# Minibinder mutations against Drosophila C3G

The target is guanine nucleotide-releasing factor 2 (C3G) from Drosophila melanogaster.

Target sequence: KSLEIAEQMTLLDAELFTKIEIPEVLLFAKDQCEEKSPNLNKFTEHFNKMSYWARSKILRLQDAKEREKHVNKFIKIMKHLRKMNNYNSYLALLSALDSGPIRRLEWQKGITEEVRSFCALIDSSSSFRAYRQALAETNPPCIPYIGLILQDLTFVHVGNQDYLSKGVINFSKRWQQYNIIDNMKRFKKCAYPFRRNERIIRFFDNFKDFMGEEEMWQISEKIKPR

Starting binder: SEAEKAKLLLKFFLEVAKVIIRYARAYAEKGDLESAITILEQAIEWAKRALEIAEVALEELGDPEAKELIREAEELIKEAEKLIEELKREKEK

Predicted structure:
């Protein structure tokens, strides 16, 4: 079951990911204007919806044992997503499990340890070294974490001068731009071999059934008072 | 090879400029002339970066492909500039 759910999440991600055009990513990294990046916006919104949907599925459960069962199911789904190189959905679900309203609830030590180990992949304290290493070893098909692609393009633009000195071109900056975009293009070309399962897709309902941030905090504080 | 890397970057920046121009035309067709103009300005930036690569890294080497790529970059800039002027006139209506 968890494998089938991961496969269907990946198909939905892939449909949106392959539609993103290169100009959208470049324009967004420069000025963050949504009017010029509609397909990127849909993909980013999908990421956020999936994360909030997962949080809501956990928080709506009144019974602590049922909440633990759902968290364990999400952990199994995340393990499958990692194996099929869907880093984007993996991180969306990790963001849900590591979110404030969820994380502050007392979980069994095993759950806490697994979430902590999953966070190691995205450890930002070493410039996402573990993730970059994993991605470099990854063959298509793959859905990379779009947030890091956008961050890298932004940092290359802001953190590097176009010229090192008067009349001296900063080729390192331009090479970095090429590598980021070329790698994204490489992953866009290869499709996943999964078949659609309309029952599961309907169950997801485009991940639109989720609570807002304020409501989630109110429920979390009701479960575990401050 | 440095010359091969420079050509790869030149071709990449030109290809990006072409894709951005196509993207801008789609916005103009939808009637969003302001976005189309802004997007075309980005295409010019990318094409100018391609010209810089050719002039600094390849022209002195006498690479015959570089001459063709320089012409292509110059034509893309002219195309984008002409389209910007056309869209500005249309916007003023």

All structures and effects on binding here are a model's predictions, presumably reasonable but not measured.

## Round 1: Y23W

Could you help me understand how Y23W affects recognition of the target?

Prediction: Recognition looks essentially the same. On the binder's first helix, tryptophan keeps tyrosine's packing against target E21, P23 and E24. It gains a hydrogen bond to target E21, but loses one to the K36 backbone and leaves L27. The starting design remains the current lead.

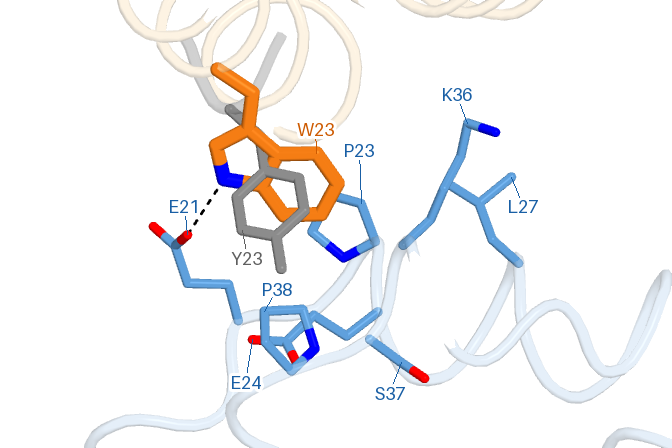
Y23W, with the old side chain gray, the new one orange, and target residues including E21, P23, E24 and K36 blue. Dashes in these pictures mark polar contacts in a single prediction; the text counts only contacts that most of the models share.

## Round 2: Q42F

Could Q42F give the binder a tighter hold?

Prediction: Yes, a far tighter hold. Glutamine, on the second helix, lies against target L27 and K30 and hydrogen-bonds to the lysine. Phenylalanine gives up that bond, keeps both neighbours and also reaches target L26. The leucines and the lysine's hydrocarbon stem probably suit a nonpolar ring better than an amide. Q42F joins the current lead.

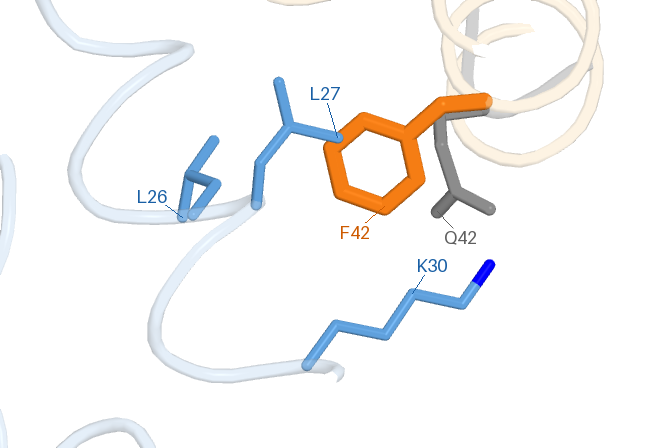
Q42F beside target L26, L27 and K30.

## Round 3: T38M

Would you expect T38M to destabilise the complex?

Prediction: No, stability likely stays about the same. Threonine and methionine both rest against target K36 from the second helix, and neither complements its charge. The current lead keeps T38.

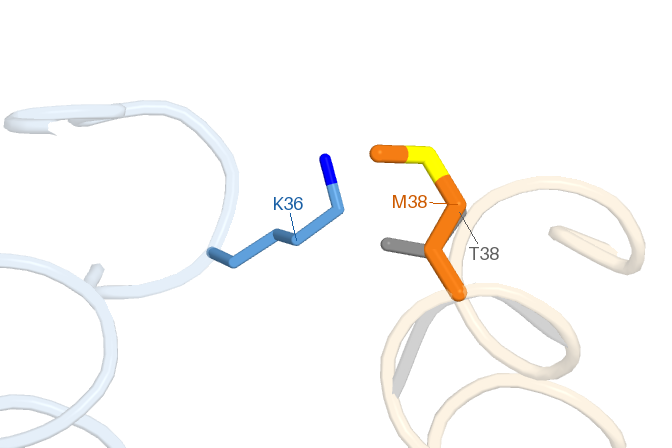
T38M beside target K36.

## Round 4: T38E

Does T38E reduce binding to the target?

Prediction: No, it increases it slightly. Glutamate preserves the packing against target K36 and adds a salt bridge. The benefit may be small because water competes for surface charges. T38E is carried forward.

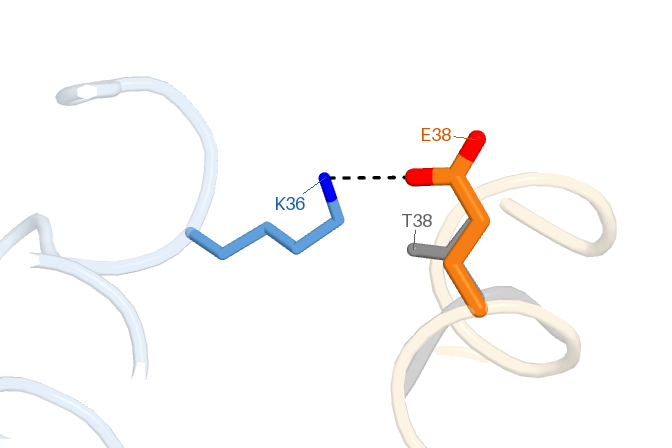
T38E beside target K36.

## Round 5: L9M and E52T

What do L9M and E52T together do to recognition?

Prediction: Recognition suffers greatly. On the first helix, binder L9 nestles among target F171, R174, W175 and Y178, whereas methionine misses Y178. On the second, threonine touches target Y163 and I169 but lacks glutamate's hydrogen bond to Y163 and salt bridge with R174. Either mutation could be responsible, and neither is kept.

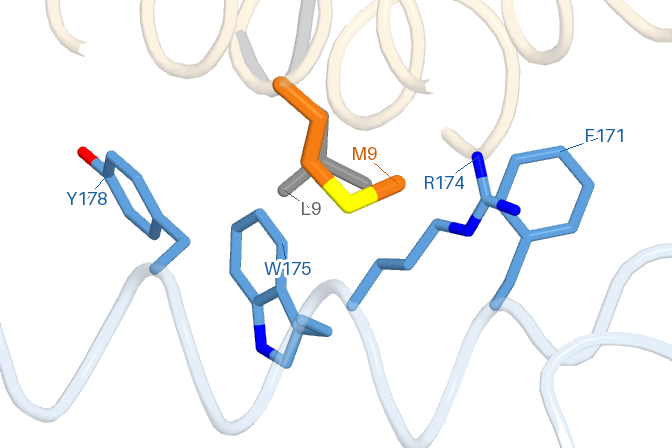
L9M among target F171, R174, W175 and Y178.

## Round 6: I20M

Could I20M tighten the binder's hold?

Prediction: No, the hold is looser. Methionine keeps isoleucine's contact with target P23 and extends from the first helix to target L26. Among other shifts, binder E45 loses its salt bridge with target K30 while binder E15 gains one with target K185, so the contacts offer no clear explanation. The current lead retains I20.

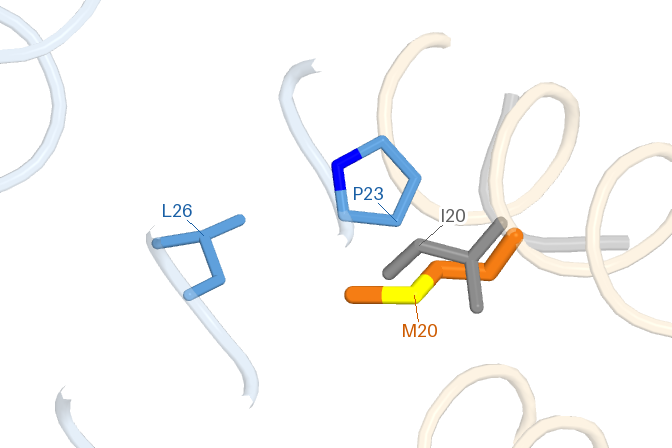
I20M near target P23 and L26.

## Round 7: F12T and F42Y

Would you expect F12T with F42Y to destabilise the complex?

Prediction: Yes, it is likely much less stable. Binder F12, on the first helix, spans target Q177, Y178 and I181, while the smaller threonine reaches only Y178. Tyrosine at binder position 42 still meets target L26, L27 and K30, but brings a hydroxyl to a largely nonpolar patch. Lost packing, added polarity or both may be the cause. Both mutations are dropped.

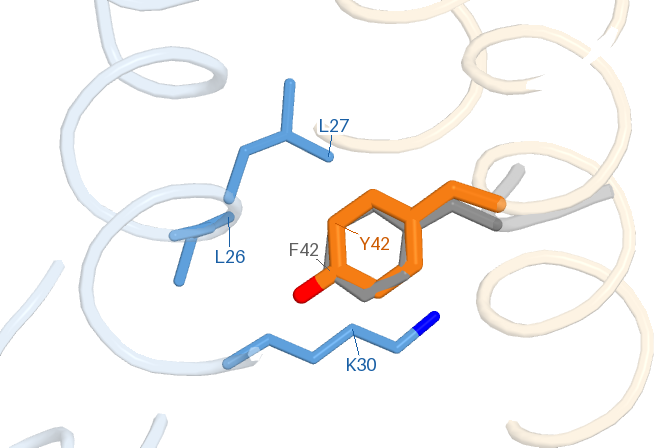
F42Y against target L26, L27 and K30.

## Round 8: Y23R and R49F

Do Y23R and R49F reduce binding?

Prediction: Yes, sharply. Arginine at binder position 23 forms a salt bridge with target E21, but gives up tyrosine's contacts with P23, E24, L27 and the K36 backbone. On the second helix, R49F removes a positive charge beside target R174 and adds packing against D162 and Y163. Losing the tyrosine seems the likelier cost, though it is not isolated here. The current lead is unchanged.

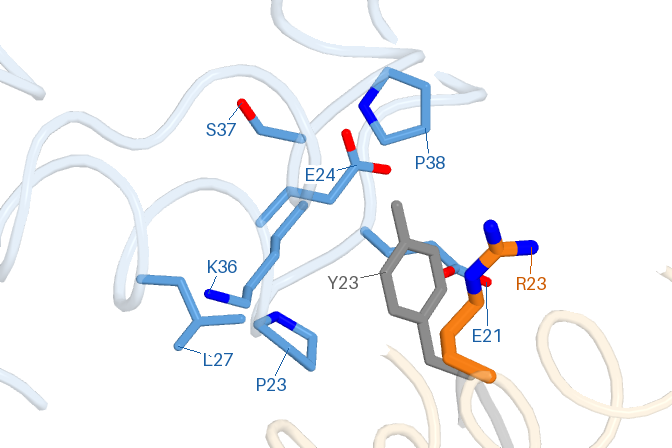
Y23R with target residues including E21, P23, E24 and L27.

## Round 9: V19L and R49I

I wonder how V19L and R49I affect recognition of the target.

Prediction: Recognition improves slightly. On the first helix, leucine reaches target I22 as well as P23, which valine already touches. Isoleucine lies against target R174 as arginine does, without the like charge, and binder E15 gains a salt bridge with target K185. Wider packing and reduced repulsion may both help. The pair enters the current lead.

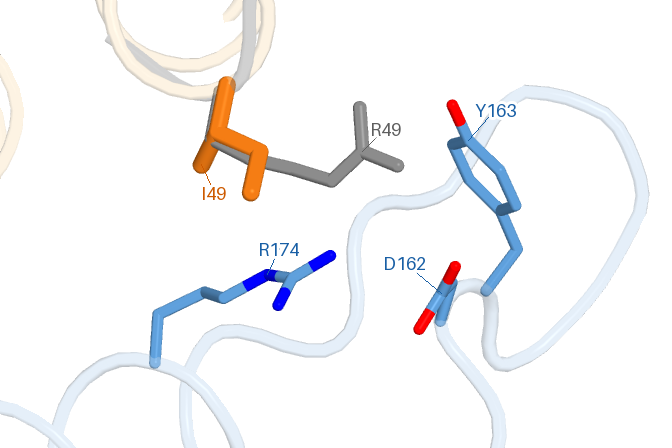
R49I near target D162, Y163 and R174.

## Round 10: K5F, V16I, I20L and V56K

Could K5F, V16I, I20L and V56K give a tighter hold?

Prediction: No, the hold stays similar. Along the first helix, binder position 5 stays against target W175, position 16 settles more fully against L26, and position 20 adds L27 to its P23 contact. On the second helix, V56K keeps target I169 but loses F171. Gains and losses may cancel, and none of these mutations is kept.

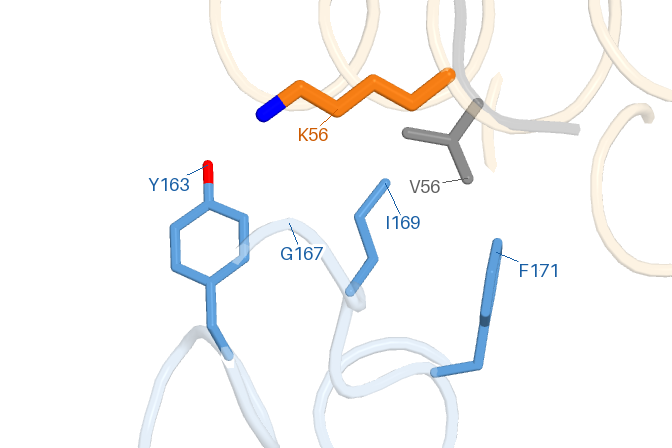
V56K near target Y163, I169 and F171.

## Round 11: K5I, I20F and I39V

Would K5I, I20F and I39V destabilise the complex?

Prediction: Yes, likely by a wide margin. K5I preserves contact with target W175. I20F spreads from target P23 onto L26 and L27, while I39V, on the second helix, withdraws from L27 and keeps only K36. The bulky ring may crowd this patch, but the effects cannot be separated. The current lead stands.

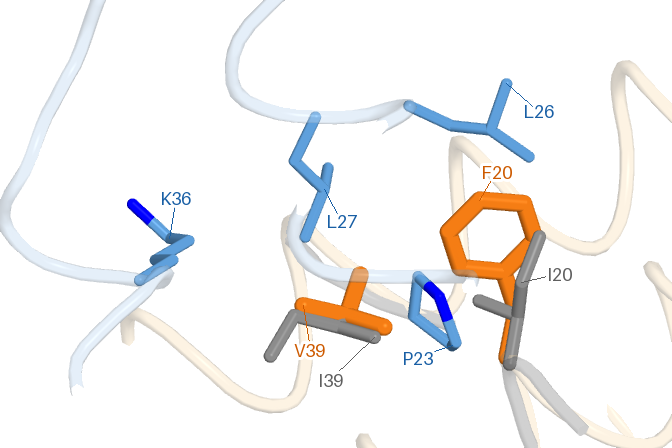
I20F and I39V with target P23, L26, L27 and K36.

## Round 12: L19F, I20V, Y23H and I39D

Does combining L19F, I20V, Y23H and I39D reduce binding?

Prediction: Yes, it reduces it greatly. The binder shifts, and its F19 takes over target E21, P23, E24 and L27 from the lost tyrosine, leaving histidine against K36. I20V trades target P23 for L27. I39D leaves target L27 and forms a salt bridge with K36, against which binder E38 no longer packs. This rearrangement probably fits less well, and the set is discarded.

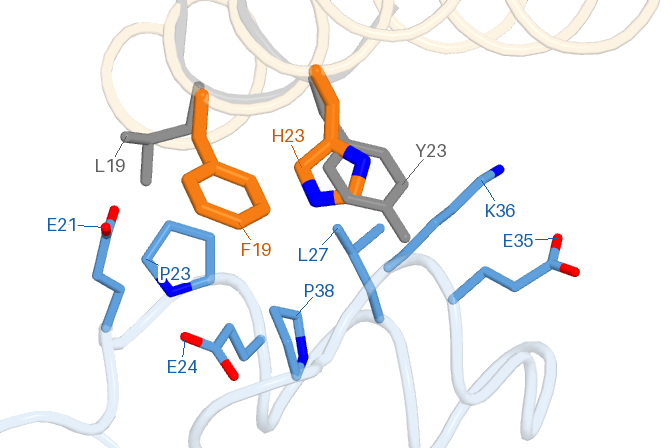
Y23H and L19F near target E21, P23, E24, L27 and K36, with the old binder laid onto the new pose.

## Round 13: A6V, L19I, E38Q and I49W

How do A6V, L19I, E38Q and I49W affect recognition?

Prediction: Recognition looks essentially unchanged. A6V firms up a marginal first-helix contact with target F171, while L19I keeps target P23 but loses I22. E38Q replaces the salt bridge to target K36 with a hydrogen bond, and I49W stays against target R174. These exchanges may roughly balance, and the current lead takes none of them.

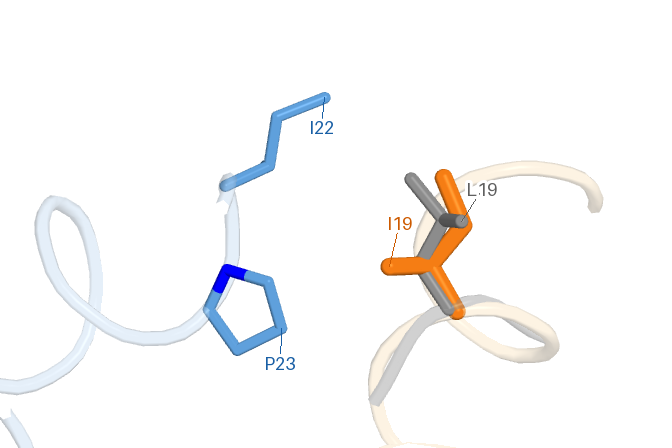
L19I beside target I22 and P23.

## Round 14: L9V and E52I

Could L9V and E52I strengthen the binder's hold?

Prediction: No, it stays much the same. Like leucine, valine meets target F171, R174, W175 and Y178. Isoleucine keeps glutamate's packing against target Y163 and I169 without the hydrogen bond, suggesting that bond is dispensable here. Neither mutation is carried forward.

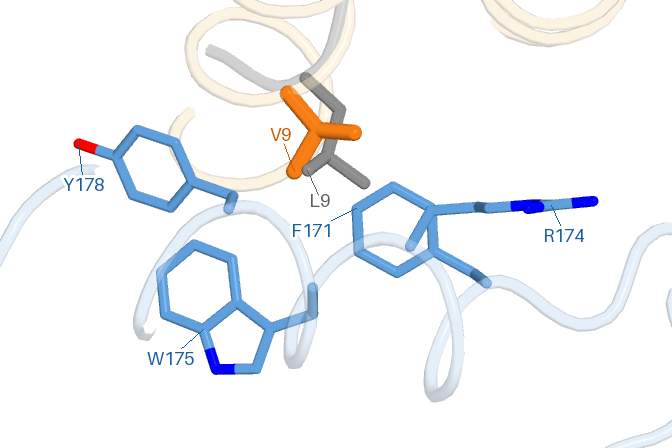
L9V among target F171, R174, W175 and Y178.

## Which design ranks highest?

The design carrying V19L, T38E, Q42F and R49I is the best overall, and is predicted to be far better than the start.

Final binder: SEAEKAKLLLKFFLEVAKLIIRYARAYAEKGDLESAIEILEFAIEWAKIALEIAEVALEELGDPEAKELIREAEELIKEAEKLIEELKREKEK

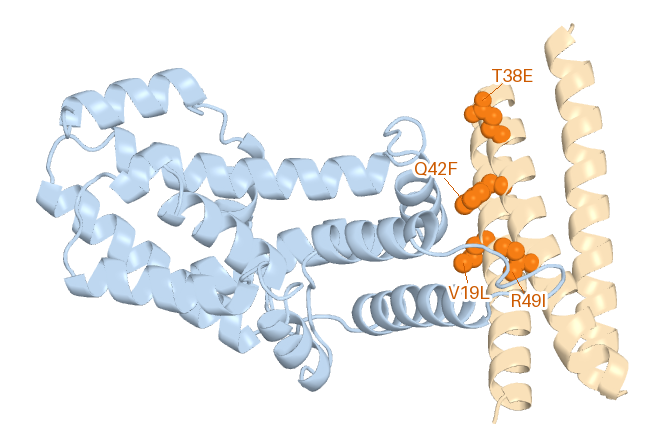
The final complex, with the target pale blue, the binder pale orange and side chains that differ from the start as orange spheres.

## What does this target want from a binder?

The predictions most clearly favour phenylalanine at binder position 42, against target L26, L27 and K30. They lean slightly towards glutamate at 38, beside target K36, and towards leucine at 19 paired with isoleucine at 49, facing target P23 and R174 respectively.

The modelled interface also rests on a branched nonpolar residue at binder position 9 among the target's aromatic rings, phenylalanine at 12 over target Y178 and I181, and a large aromatic at 23 over target P23.

The predictions disfavour methionine at binder position 20. They also caution against phenylalanine there, shrinking 12 or 39, arginine or histidine at 23, tyrosine at 42, and L9M with E52T, although that evidence comes only from combined mutations.